Target, a NUDIX domain-containing protein from Arthrobacter sp. CAU 1506: MGWLLRADAQISKEPTVLNSQILADTHSQEIPGSRTVVAVVLECRGRIALFRRSSDLTHDGSLWHCITGFVEHGSSPSCQALEEIYEEAGLGARDLVALRHGPVLVIDDEIGSPWLIYTFTAVTERRQLKINWEHDSYRWTMPQKYTRFVNRVPWLDQVLAATGLVGGRGDSEG

Starting minibinder, 64 residues: MKFRILYFLDPNLIEMMKKNPEKFLKEHFPDSFASLLGLFSDSSSLRFKVEPVDDETVKVEIEP

This is the structural model for those sequences.
Amino acid sequence: MGWLLRADAQISKEPTVLNSQILADTHSQEIPGSRTVVAVVLECRGRIALFRRSSDLTHDGSLWHCITGFVEHGSSPSCQALEEIYEEAGLGARDLVALRHGPVLVIDDEIGSPWLIYTFTAVTERRQLKINWEHDSYRWTMPQKYTRFVNRVPWLDQVLAATGLVGGRGDSEG
Amino acid sequence: MKFRILYFLDPNLIEMMKKNPEKFLKEHFPDSFASLLGLFSDSSSLRFKVEPVDDETVKVEIEP
């Protein structure tokens, strides 16, 4: 049901969705007072990759998250997403079947400064990843079962929902 | 919980979103909208607040 809708949704989205994705990448200029990051959910054959942050990191060590990184000055969200995928998972652009934009999330930190999170889904056929020093392990999981990874970065759930990979029914699962 | 999203849209589409944000999101962003609704324990009475940021950018806030 939801999977047929994905194909139809791309068709029924028409220029609105495609135009929104183009505009998001073109308008990568800083929104005043915000910090801009990309968040990439890596998918392979129906599973998503979760990465455990190294215990040596000062923030969110040992918590599970997706691929993330700040959008550097002069970069675009799409370019930054590709760079982070290479650095954190060892996949170059040739290893990706697709890189799809999701919505941009606005999340305030405790002091009220907004984070802009450009969400993406990246699709690969390569299950074997090469993680970098920022992570100490990774796991592939069915999207519907991500909550089994209890120790998660606080906004990971919103990213997963925004990319459209969770929230559907997963009752074909064993 | 409240959920805030930026959309980058042509000005005419921003005006359509302002008139009826829930309908607009269901029609134009159905997969992501359905996923976002799954974050709320009761999605039957959500409130939508639409704030134009500039001519091609709009922020939508969704909360119970």

The binder's first strand paired with the target strand carrying Val104 and Val106, while its third helix lay against the target around Ala161. All structures here were predicted, and all outcomes came from scoring their interfaces by computer, without measurement. Each mutant was built on and compared with the reference, the best design up to that point.

## Mutant 1: Phe8

Binder phenylalanine 8, in the first strand, was changed to proline. It had packed against target Leu23, Ala24, His27, Val104 and Tyr118, with a backbone hydrogen bond to Ser20. The mutant ranked far worse and yielded no reliable pose. Proline lacks both the aromatic ring and the backbone NH, so packing and strand geometry probably suffered.

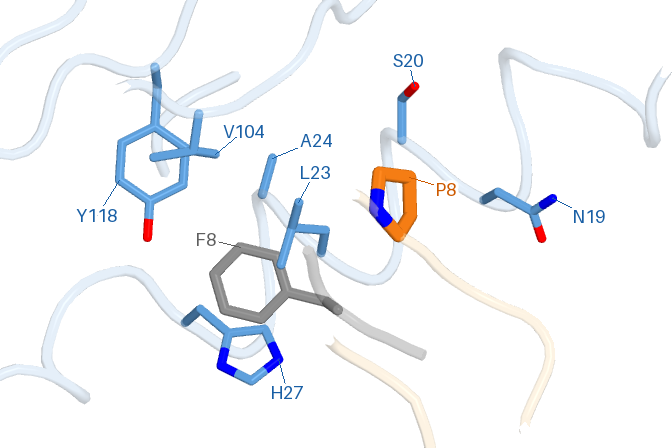
Phenylalanine 8 (old side chain, gray) to proline (new, orange), with target residues including Leu23, His27 and Val104 in blue. Dashes in these pictures mark polar contacts in a single prediction; the discussion ignores those that don't recur across predictions.

## Mutant 2: Ile5

Isoleucine 5, a first-strand residue resting on target Pro103, became leucine. The ranking was about the same, and the reference stayed. Leucine reached target Leu105 as well, and the third helix gained contacts, but either aliphatic shape seemed adequate here.

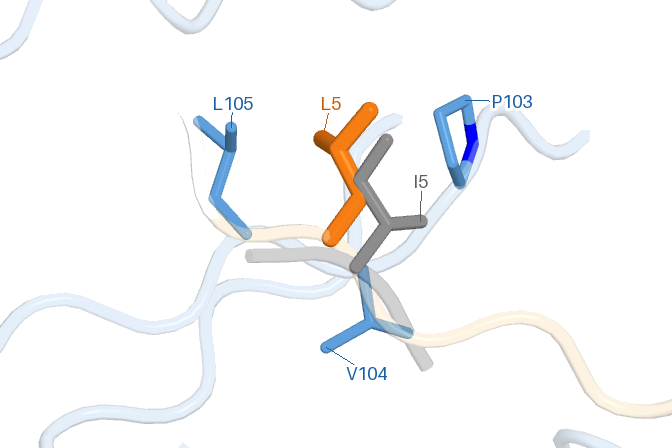
Isoleucine 5 to leucine, beside target Pro103, Val104 and Leu105.

## Mutant 3: Phe3

In the same strand, phenylalanine 3, which touched target Leu105 and Gln158, was mutated to methionine. This ranked better and became the reference. Methionine kept only the Gln158 contact, and binder His28 lost its hydrogen bond to target Thr16. However, binder Ser32 bonded to the target's Ala162 backbone and Leu36 met its Ala161. A flexible side chain may have let the helix settle.

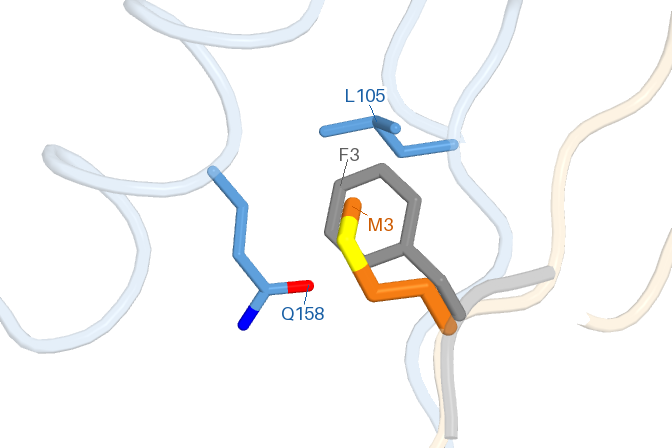
Phenylalanine 3 to methionine, with target Leu105 and Gln158.

## Mutant 4: Asp31

Aspartate 31, in the third helix against target Gly164, was changed to asparagine. The mutant was far superior by the score and was carried forward. Asparagine still touched Gly164, but the pose shifted, with binder Arg4 packing on target Val106 and Ile5 on its Leu105. A neutral amide may suit this loop because it is easier to shield from water than a carboxylate.

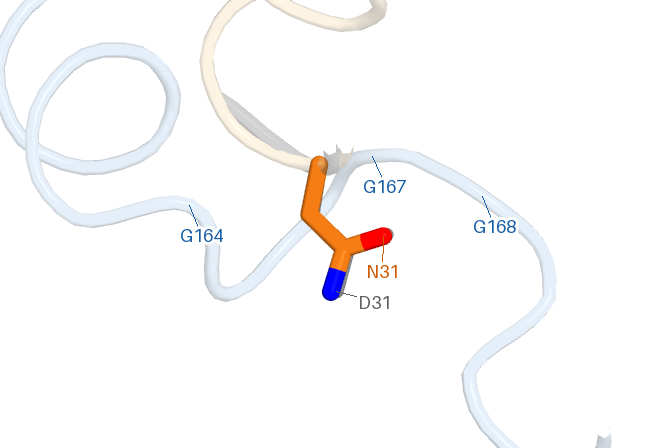
Aspartate 31 to asparagine near target Gly164, Gly167 and Gly168, with the old binder laid onto the new pose.

## Mutant 5: Ile5

Isoleucine 5, now against target Pro103 and Leu105, became arginine. It ranked far worse, and no trustworthy complex emerged. Given that leucine had been tolerated, the likely problem was a long, charged side chain on a nonpolar patch.

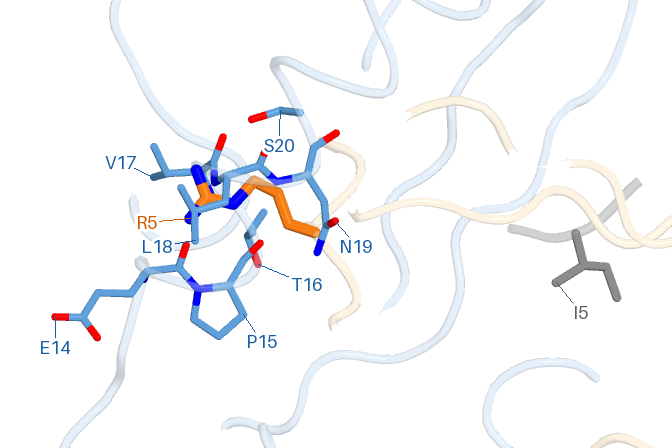
Isoleucine 5 to arginine, laid onto the earlier design's pose, with target Glu14 through Ser20.

## Mutant 6: Phe8

Phenylalanine 8 to proline was tried on the current reference, where the ring touched target Leu23 and Val104. By the score, it was far inferior. Proline made no lasting contact, the binder moved, and its Ser32 lost a hydrogen bond to the target's Ala161 backbone. Disturbing the strand apparently affected the helix too.

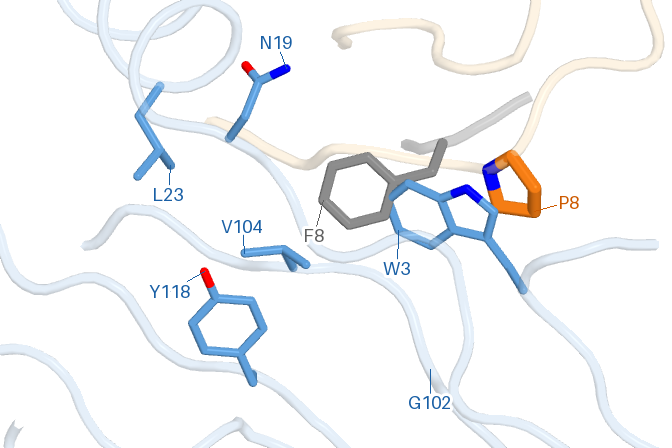
Phenylalanine 8 to proline, with target Leu23, Val104 and Tyr118.

## Mutant 7: Leu13

Leucine 13, in the first helix and by now without steady target contact, was mutated to glutamate. The mutant ranked better and took over as the reference. The pose shifted, but glutamate found no steady partner either, so the contacts did not explain the gain.

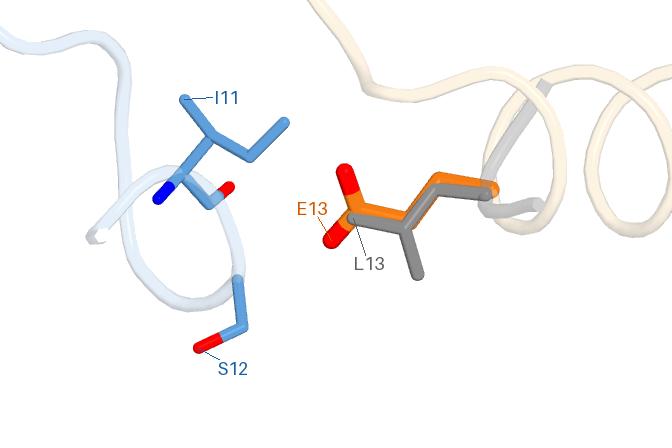
Leucine 13 to glutamate near target Ile11 and Ser12, with the old binder laid onto the new pose.

## Mutant 8: Ser32

Serine 32, in the third helix, hydrogen-bonded to the backbone of target Ala161 and Ala162. Changing it to isoleucine gave a far worse ranking. Isoleucine only grazed target residues 161 to 164, and binder Leu36 left Ala161. In the shifted pose, binder Met1 met target Gln158 and Ser35 met its Val166, which apparently could not make up for the lost hydroxyl.

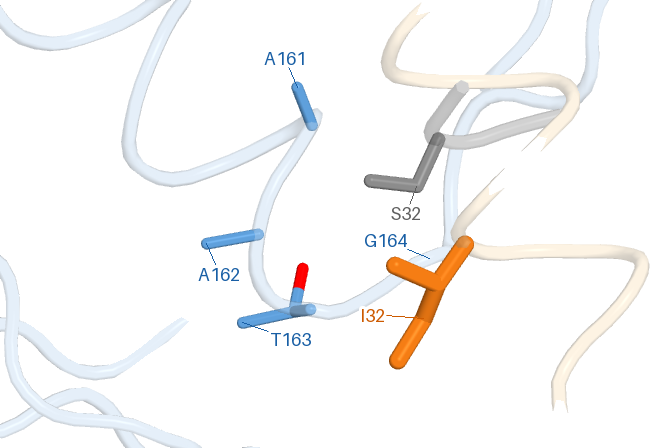
Serine 32 to isoleucine, beside target Ala161 through Gly164.

## Mutant 9: Phe8

Phenylalanine 8, now packed against target His101 and Val104, was again changed to proline. The result ranked far below the reference. The binder shifted and proline held no stable contact, suggesting that the position still mattered although its neighbors had changed.

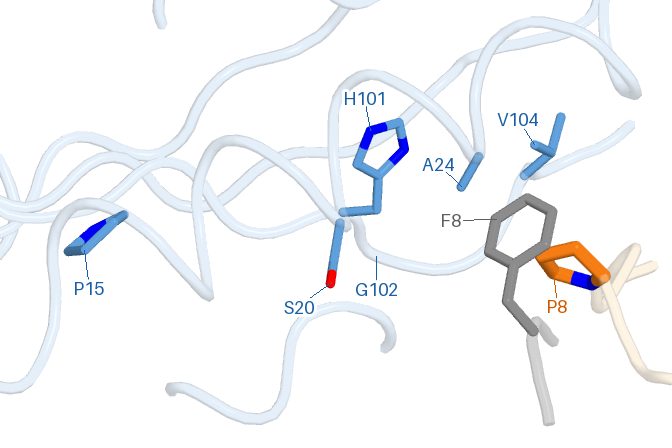
Phenylalanine 8 to proline, with target His101, Gly102 and Val104.

## Mutant 10: Lys59

Lysine 59, in the third strand with no regular target partner, became glutamate. The two designs ranked about level, so lysine stayed. Although the pose moved, glutamate also remained off the interface, probably explaining why charge reversal mattered little.

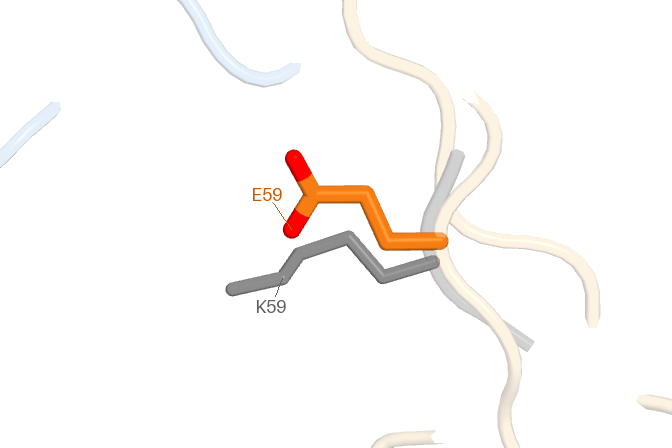
Lysine 59 to glutamate, with no target residue close enough to draw.

## Mutant 11: Leu36

Leucine 36, which reached from the third helix to target Ala161, was shortened to alanine. This was far inferior by the score, with no dependable pose. A methyl group was probably too short to cover the small target residue, and the binder's own packing may also have weakened.

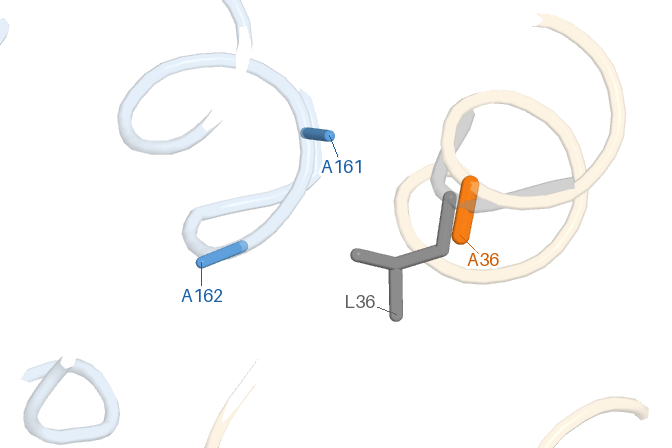
Leucine 36 to alanine, laid onto the earlier design's pose, with target Ala161 and Ala162.

## Mutant 12: Phe29

Phenylalanine 29, a loop residue no longer in steady touch with the target, was mutated to glutamate. The mutant ranked far worse. Glutamate made no persistent contact, and binder Phe8 gained one with target His27, neither of which explained the drop. The ring may have supported the binder's fold.

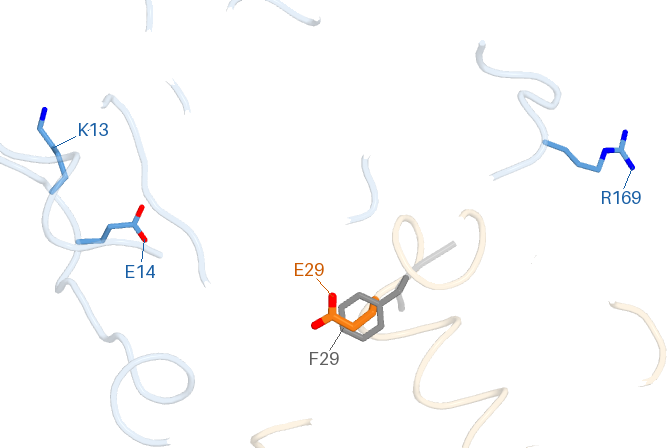
Phenylalanine 29 to glutamate, with target Lys13, Glu14 and Arg169.

## Mutant 13: Asp10

Aspartate 10, in the loop after the first strand and by then lacking a steady partner, became methionine. It ranked worse. Methionine also stayed free of the target, but the pose shifted: binder Ser32 and Leu36 packed on target Ala162, and Ser32 lost its bond to Ala161. The effect was probably indirect.

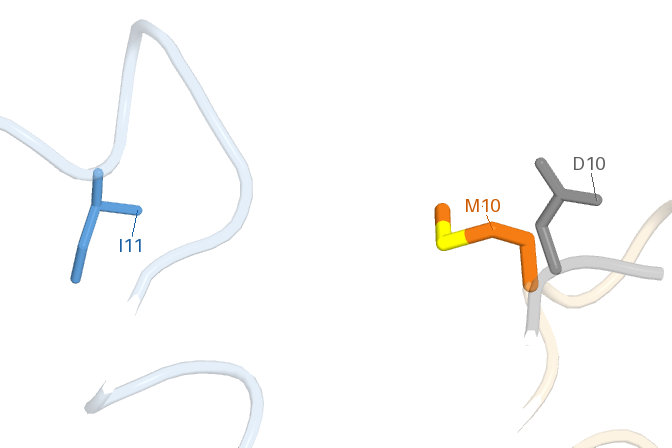
Aspartate 10 to methionine, near target Ile11.

## Mutant 14: Ser32

Serine 32, still bonded to the backbone of target Ala161 and Ala162, was changed to valine. The score placed this mutant far behind. Valine packed on Ala162, but the binder shifted and its Leu36 lost Ala161, while Phe8 reached target His27 and Ser35 bonded to the target's Gly167 backbone. Like isoleucine, valine is branched and lacks a hydroxyl, so both lost hydrogen bonds and crowding were plausible causes.

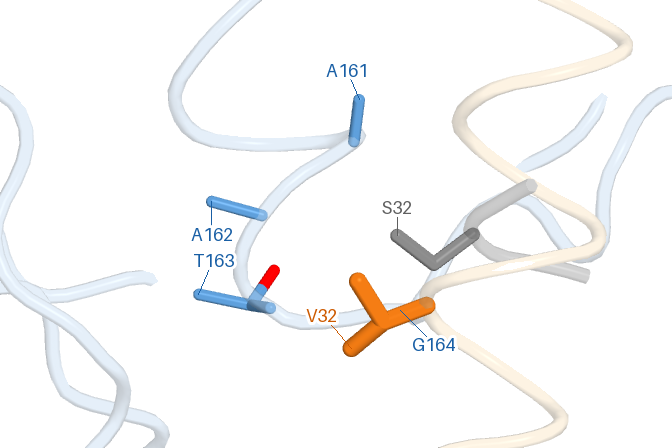
Serine 32 to valine, beside target Ala161 through Gly164.

## Mutant 15: Phe8

Phenylalanine 8, against target His101 and Val104, became tyrosine. The ranking was far worse. In a shifted pose, tyrosine kept Val104 but exchanged His101 for target Leu23. Together with the proline mutants, this suggested that the site needed a nonpolar ring and poorly accommodated an added hydroxyl.

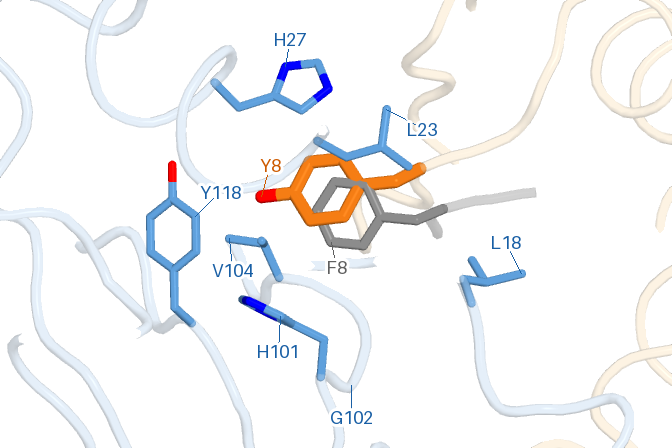
Phenylalanine 8 to tyrosine, with target Leu23, His101 and Val104.

## Mutant 16: Leu9

Leucine 9, a loop residue without lasting target contact, was mutated to phenylalanine. The mutant was inferior by the score. The ring found no steady partner and the pose moved. Binder Leu36 gained target Ala162, but Leu6 lost the target's Val106 and Ser32 its bond to Ala161. Extra bulk may have displaced the adjoining strand.

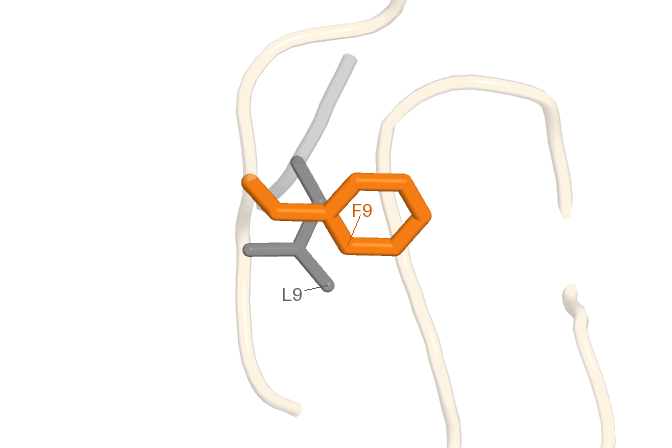
Leucine 9 to phenylalanine, with the old binder laid onto the new pose and no target residue close enough to draw.

## The final design

The best design was mutant 7, combining phenylalanine 3 to methionine, aspartate 31 to asparagine and leucine 13 to glutamate. It ranked far better than the start, with a confidently predicted interface.

Final sequence: MKMRILYFLDPNEIEMMKKNPEKFLKEHFPNSFASLLGLFSDSSSLRFKVEPVDDETVKVEIEP

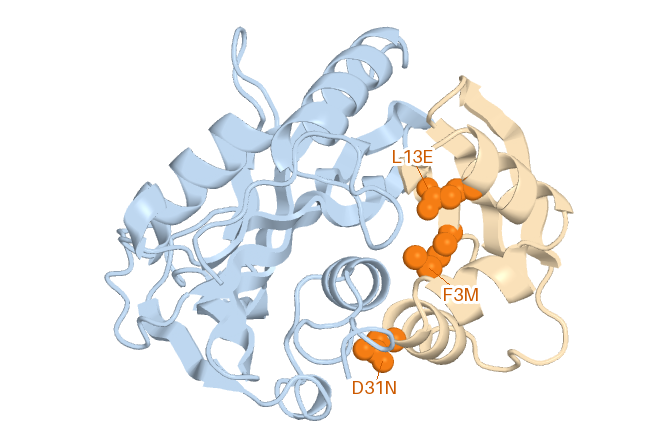
The final complex, with the target pale blue, the binder pale orange and the side chains that differ from the start as orange spheres.

## What the target wants

The predictions favored a paired strand backed by a close-fitting helix. Binder Arg4 and Leu6, neither of them varied, made backbone hydrogen bonds to target Val106 and Val104, and Arg4 formed a salt bridge with target Asp108. Along that strand, the preferred side chains were methionine at 3 against target Gln158, isoleucine or leucine at 5 over its Pro103 and Leu105, and phenylalanine at 8 against its His101 and Val104.

In the helix, the models favored neutral asparagine at 31, which in the final complex touched target Gly164 and bonded to the Gly168 backbone. They also favored a small hydrogen-bond donor, serine, at 32 and a full-sized leucine at 36, with binder Ser35 and Leu39 helping to cover target Ala161.

The predictions argued against arginine at 5, proline or tyrosine at 8, branched nonpolar residues at 32 and truncation at 36. Positions without steady contact also mattered: glutamate was favored at 13, while Leu9, Asp10 and Phe29 each ranked above the replacement tried.